Designing a nanobody against YbeD

The surface we are covering belongs to YbeD, a proposed lipoate regulatory protein from Sandaracinus amylolyticus. Its strands present a hydrophobic patch and a glutamate, and the loops around them offer a mix of small, polar and basic residues. Our binder is a nanobody of 113 residues, and both chains are numbered sequentially. Nothing here has been assayed: structures and effects on binding alike are a model's predictions.

The target: MIRAGARYDHLMSNARPTLTYPLEWEYRVIGADEADLRSAIVTVMGSRAHSVAEPRRSREGRWISLHVVLIVHTEQERDDLHRELVAHPAVRLVM

The starting nanobody: QVQLQESGGGLVQPGGSLRLSCAASGTTEPVPLMGWYRQAPGKERELVASIDLGGNTDYAESVEGRFTISRDNVKNTLYLQMNSLKPEDTAMYYCRDFITKSWGQGTQVTVSS

A model of the two together, with the target as the first chain:
């Protein structure tokens, strides 16, 4: 699932027919182990400038959510990164 | 609360150079991801360049090869070295903290003969 910050709310993707790249973007990457998630993010992001915000844990402590902020240069790059994150074994969910 | 203050703008001839600075205050920790935007009259604000703590950078295609973004994590200061300036680089340049979503007040760059 791809998210375009809070402004999109995933309900109105067609309300933004003209996105100008490069673009600030955020992924929420969810999994069981913080170290494995951070490694997955580093692997997928490669040499791209990015930041990982403070981790958030589920109420039971079983899940970790990491917010990844970066600049994406094209819609294809945005979608490819999402796909690579979703495909990584350490990653349970990408929002 | 991160506060951002730009400086270094001015009037320059085509082909000239300028170095912009952005001092970040209100925090002792280095800002994790920062960058520069610019806004020309009548246009939307556009990303120019960004840099993370590890030194990874991104550039808009229109400035790649001419502009260099850098940072000093001790001073918590962001720089933009602008070389081979063109009239189309004329804009108000804004510093941006991508994490807190903070903006500076901007510094004007005017490239004109």
């Amino acid at each position: 699932m791809i998210r375009a910050g809070a402004r999109y709310d995933h309900l109105m993707s067609n309300a933004r027919p003209t996105l100008t790249y490069p673009l600030e973007w955020e992924y929420r990457v969810i999994g069981a182990d913080e170290a494995d998630l951070r490694s997955a993010i580093v692997t997928v992001m490669g040499s791209r400038a990015h930041s990982v915000a403070e981790p958030r844990r589920s109420r039971e402590g079983r899940w970790i959510s990491l917010h990844v902020v970066l600049i994406v240069h094209t819609e294809q790059e945005r979608d490819d990164l999402h796909r690579e994150l979703v495909a990584h074994p350490a990653v349970r969910l990408v929002m | 609360q991160v506060q951002l203050q730009e400086s270094g703008g001015g009037l320059v001839q085509p082909g000239g150079s300028l170095r912009l600075s952005c001092a970040a205050s209100g925090t002792t920790e280095p800002v994790p991801l920062m960058g520069w935007y610019r806004q020309a009259p009548g246009k939307e604000r556009e990303l120019v360049a960004s840099i993370d703590l590890g030194g990874n950078t991104d550039y808009a295609e229109s400035v790649e090869g001419r502009f260099t973004i850098s940072r000093d994590n001790v001073k918590n200061t962001l720089y933009l070295q602008m070389n081979s300036l063109k009239p189309e680089d004329t804009a108000m340049y804004y510093c941006r903290d991508f994490i807190t979503k903070s903006w500076g007040q901007g510094t004007q760059v005017t490239v004109s003969s």

At the outset, the binder's Leu33 lies against target Ala49, His50, Ser51 and Val69, while CDR2 meets the target's loops. Binder Tyr37, Arg96 and Phe98 gather around target Glu24. Binder Leu47 covers target Pro22 and Ile71, and binder Ile99 rests on target Val69. Each step mutates the current lead, meaning the best design so far.

1. We begin with N56G in CDR2, which is predicted to impair binding severely. Asn56 lies along target Ser47, Arg48 and Ala49, and with glycine the model cannot place the binder reliably. Removing the side chain probably costs that packing and may also loosen the loop.

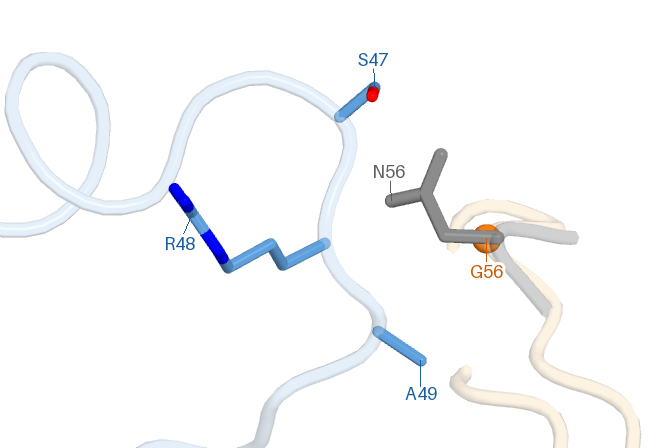
N56G beside target Ser47, Arg48 and Ala49, with the old side chain in gray, the new residue in orange and the target's residues in blue. The close-ups each come from a single predicted structure, whose polar contacts are dashed; a bond that most other predictions lack is treated as absent in the text.

2. Next, D52E/R96N changes CDR2 and CDR3, and the result is far inferior by the score. Asp52 touches target Ala49 and hydrogen-bonds to the backbone of His50, while Arg96 forms a salt bridge with target Glu24. The variant has no dependable pose. Glutamate may overreach, and asparagine has no charge to offer, but we cannot apportion the blame.

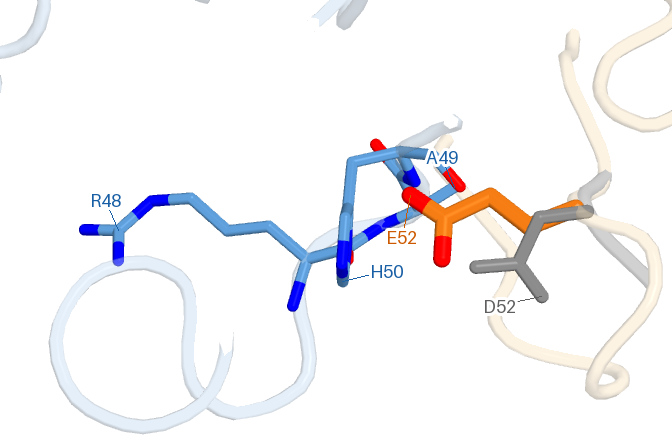
D52E near target Arg48, Ala49 and His50, with the variant laid onto the earlier pose.

3. With L33W in CDR1, the modelled interface deteriorates sharply. Leucine sits between the target's Ala49 to Ser51 loop and Val69, whereas tryptophan leaves the docking uncertain. Its double ring may be too bulky for that space.

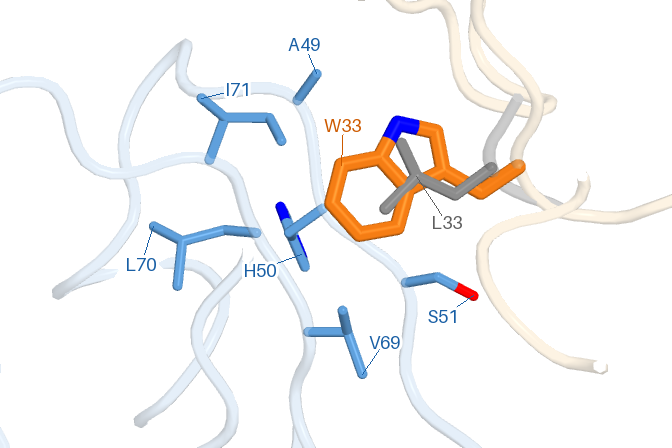
L33W among target Ala49 to Ser51 and Val69 to Ile71.

4. N56D/T57D, in CDR2, is predicted to be strongly deleterious. Asn56 follows the target's Ser47 to Ala49 stretch and Thr57 only grazes Ala49, but the aspartates yield no trustworthy complex. Target Arg48 might seem to welcome an acid, yet adjacent negative charges may repel each other and be costly to pull out of water.

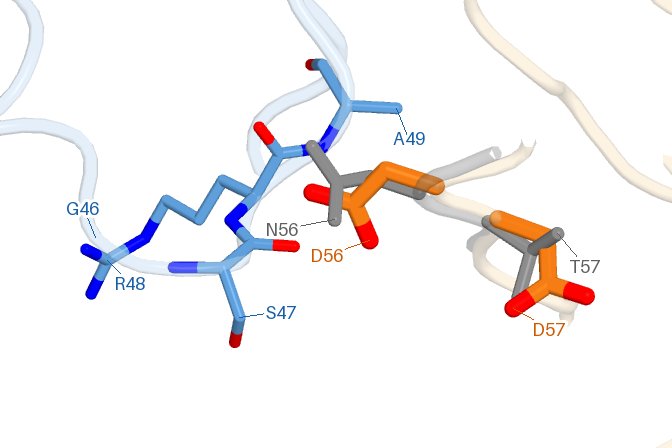
N56D/T57D superimposed on the earlier pose, beside target Gly46 to Ala49.

5. D52E/N56D pairs two of those CDR2 mutations and is predicted to diminish binding greatly. The original residues hold the target loop from Ser47 to His50, and no clear arrangement replaces that hold. Both mutations have now appeared in two poor variants, though neither has been isolated.

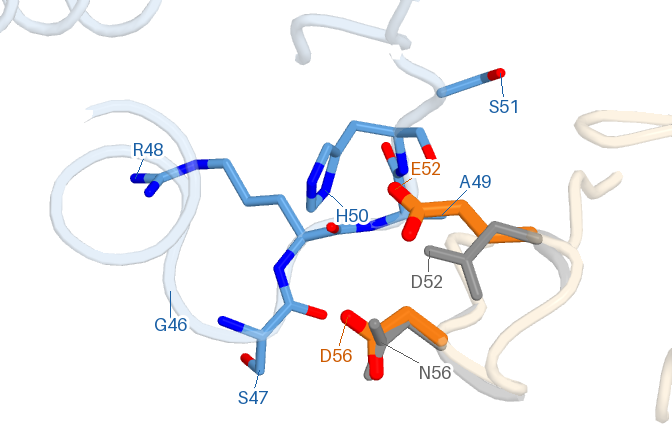
D52E/N56D laid onto the earlier pose, along target Gly46 to Ser51.

6. L33F, in CDR1, is predicted to improve binding, and this variant becomes the current lead. Phenylalanine keeps leucine's contacts with target Ala49, His50, Ser51 and Val69 and also reaches Leu70. A single flat ring plausibly fills space that leucine leaves open, without tryptophan's bulk. Elsewhere, binder Lys101 gains a salt bridge to target Glu24, and binder Asn56 loses touch with target Ser47 and Arg48.

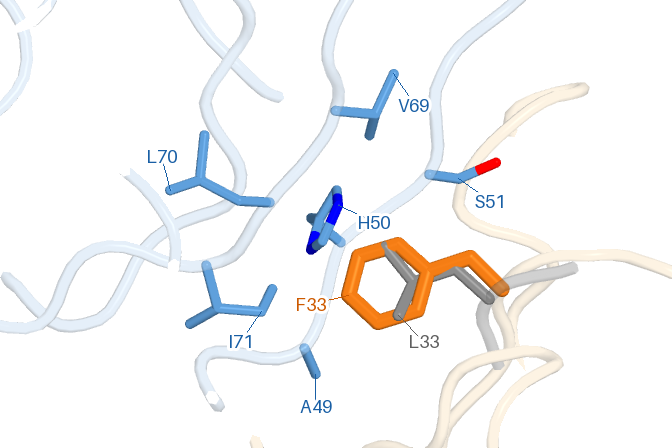
L33F with target Ala49, His50, Ser51, Val69, Leu70 and Ile71.

7. F33L/D52R is far inferior to the current lead by the score. Phe33's packing and Asp52's hydrogen bond to target His50 give way to an unresolved pose. Because leucine merely restores the starting residue, which does dock, suspicion falls on arginine, a long, positive side chain where a short one meets the target's backbone.

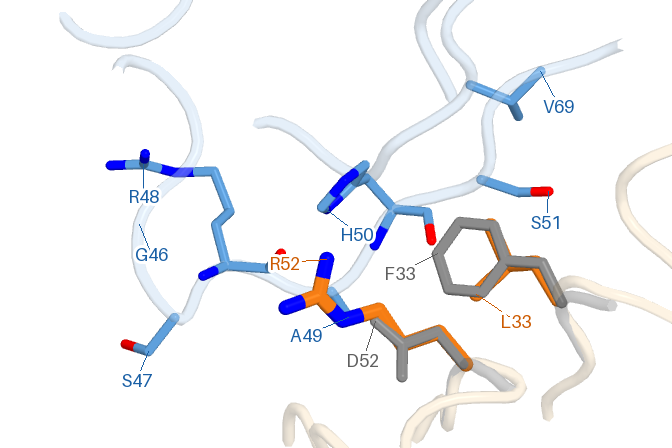
F33L/D52R overlaid on the earlier pose, with target Gly46 to Ser51 and Val69.

8. With F33Q/D58E, in CDR1 and CDR2, the modelled interface deteriorates badly. In the current lead, Phe33 reaches target Val69 and Leu70, and Asp58 hydrogen-bonds to target His73. The variant cannot be positioned with confidence. Polar glutamine may suit the hydrophobic patch poorly, or glutamate may be too long for the histidine, or both.

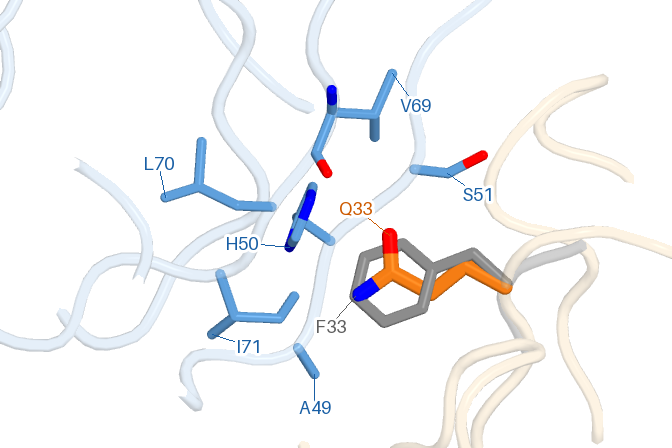
F33Q facing target Ala49 to Ser51 and Val69 to Ile71.

9. F33I/N56L is predicted to impair binding heavily. It replaces both the ring that spans the target's loop and strand and the asparagine beside target Ala49, and no reliable pose emerges. Both newcomers are hydrophobic, so that property alone seems insufficient.

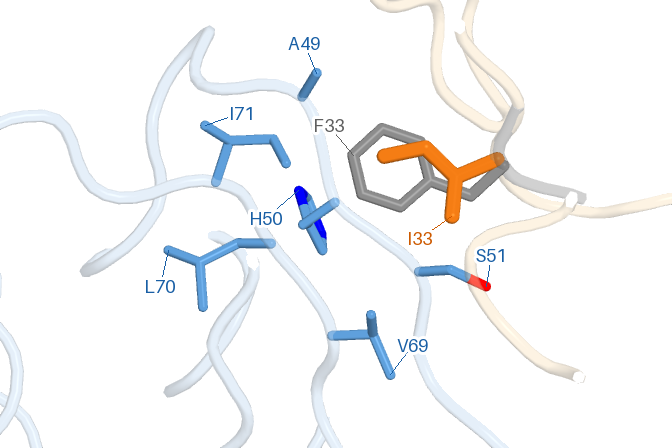
F33I, from the paired mutation, with target Ala49 to Ser51 and Val69 to Ile71.

10. Now we take F33I alone, and it is predicted to be highly deleterious. The ring's contacts, from target Ala49 across to Leu70, again give way to uncertain docking, so this mutation suffices for a large loss. Isoleucine branches close to the backbone and probably has the wrong shape and reach for the site.

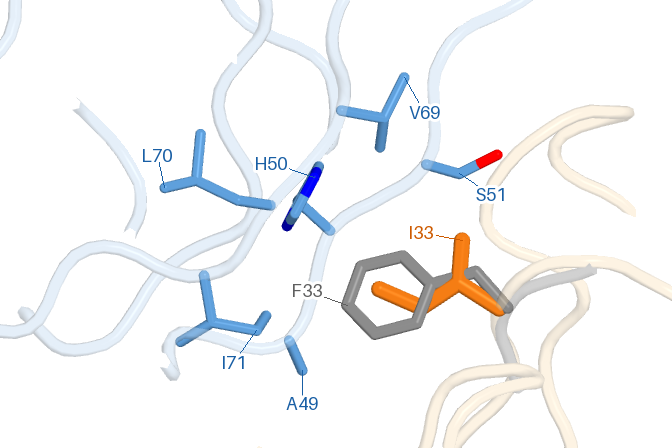
F33I alone, with target Ala49 to Ser51 and Val69 to Ile71.

11. D58T, in CDR2, is predicted to diminish binding. Threonine still touches target His73 but lacks aspartate's hydrogen bond, suggesting that the carboxylate is the better partner for this histidine. Binder Ile99 gains contact with target Ser51, while binder Lys101 loses its salt bridge to target Glu24, so the cause may not be purely local.

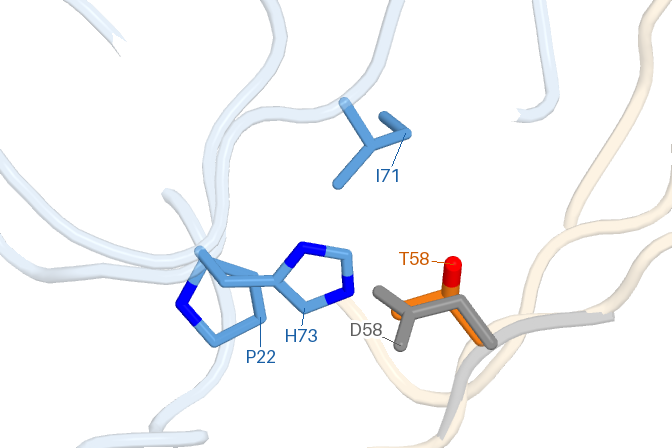
D58T near target Pro22, Ile71 and His73, with the old binder laid onto the new pose.

12. N56L by itself is inferior by the score. Leucine touches target Ala49 just as asparagine does, so the contacts do not explain the drop. Perhaps an amide is more comfortable beside this largely polar loop. The loss is milder than in step 9, consistent with F33I doing most of the damage there.

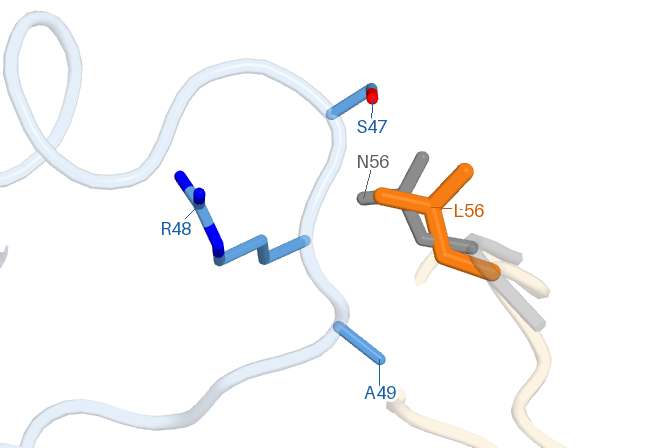
N56L next to target Ser47, Arg48 and Ala49.

13. With P32E in CDR1, the modelled interface deteriorates greatly. Pro32 only brushes target Ser51, yet with glutamate the binder finds no settled position. So faint a contact hardly accounts for this. Proline's rigidity may instead shape the loop that presents the neighbouring Phe33.

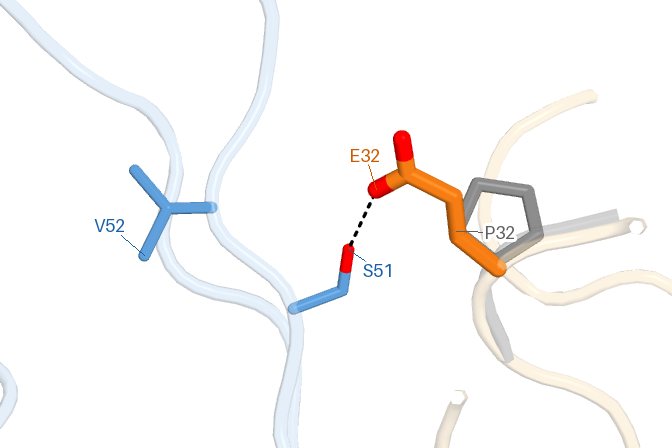
P32E near target Ser51 and Val52.

14. F33L/D52N is predicted to diminish binding drastically. In place of the ring's packing and aspartate's contacts with target Ala49 and His50, we get no credible pose. This variant differs from the starting design only by D52N, so even an amide of similar size seems a poor substitute for the carboxylate.

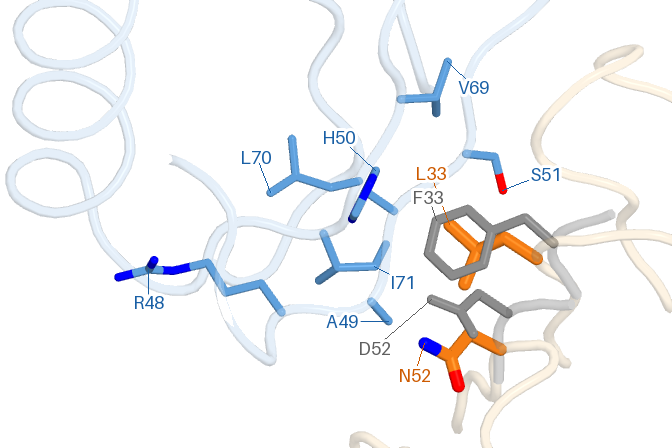
F33L/D52N with target Arg48 to Ser51 and Val69 to Ile71.

15. M34F/Y59L, in CDR1 and CDR2, is predicted to be beneficial, and both mutations join Phe33 in the current lead. Neither position contacts the target consistently, before or after, and binder Lys101 loses its salt bridge to target Glu24. The contacts therefore leave the gain unexplained. Either mutation might adjust how the nanobody supports its loops.

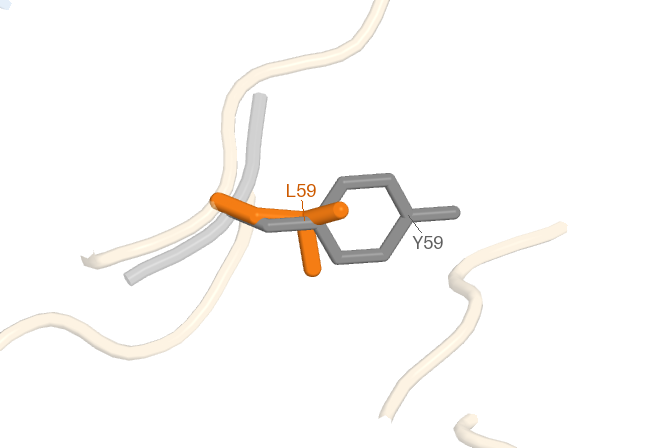
Y59L, with no target residue near enough to be drawn.

16. D58S/I99T, in CDR2 and CDR3, is predicted to impair binding. Asp58, which in the current lead simply rests against target His73, becomes a serine that hydrogen-bonds to it. At binder position 99, threonine trades isoleucine's packing against target Val69 for a hydrogen bond to Ser51. The new bonds may not repay the lost charge or hydrophobic cover, though we cannot separate the two effects.

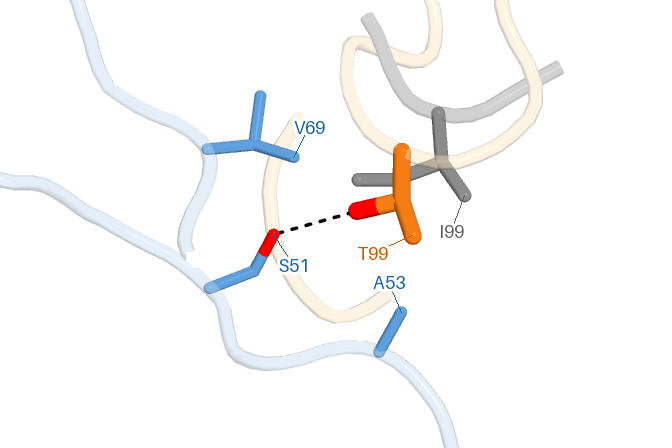
I99T beside target Ser51, Ala53 and Val69.

17. G54N/F98I, in CDR2 and CDR3, is predicted to boost binding, and both mutations are kept. Binder position 54 makes no lasting target contact with either residue. Ile98 retains phenylalanine's contact with target Glu24 but gives up Ile71, while binder Ile99 gains target Ser51. A smaller side chain may let CDR3 settle differently, or asparagine may steady CDR2, but neither can claim the credit alone.

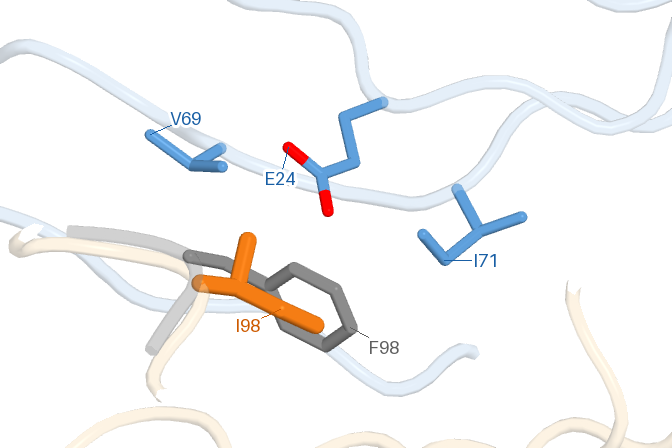
F98I with target Glu24, Val69 and Ile71.

The best design overall comes from step 17. It carries L33F/M34F/G54N/Y59L/F98I, is far superior to the start by the score, and has a confidently modelled interface.

Its sequence: QVQLQESGGGLVQPGGSLRLSCAASGTTEPVPFFGWYRQAPGKERELVASIDLNGNTDLAESVEGRFTISRDNVKNTLYLQMNSLKPEDTAMYYCRDIITKSWGQGTQVTVSS

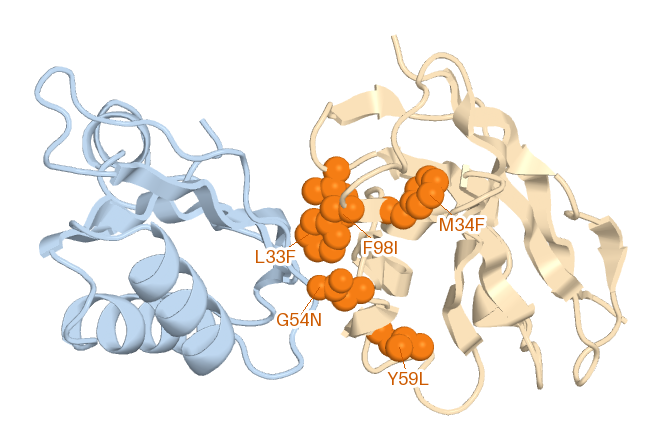
The whole final complex, with the target in pale blue, the binder in pale orange and the side chains that differ from the start as orange spheres.

So what does this target want? The predictions favor phenylalanine at binder position 33, spanning the target's Ala49 to Ser51 loop and its strand at Val69 and Leu70. This is the only gain traced to a single mutation. Leucine does less well, and isoleucine and tryptophan do far worse.

In CDR2, they favor short polar side chains: Asp52 at the backbone of target His50, Asn56 beside target Ser47 and Ala49, and Asp58 at target His73. Every variant that alters one of these falls behind, although many carry a second mutation.

Around target Glu24, the favored design keeps a hydrogen bond from Tyr37, a salt bridge from Arg96 and packing from Ile98, while the salt bridge from Lys101 appears dispensable. Hydrophobic cover comes from Leu47 on target Pro22 and Ile71, and from Ile99 on target Ser51 and Val69. The framework residues Tyr37 and Leu47 are never varied, so their preferences remain open.

Finally, the predictions argue against crowding CDR2 with extra acids, exchanging binder Pro32 for glutamate, or assuming that a new hydrogen bond will make up for lost packing. They favor keeping binder Phe34, Asn54 and Leu59, with the caution that each arrives in a paired mutation and none steadily touches the target.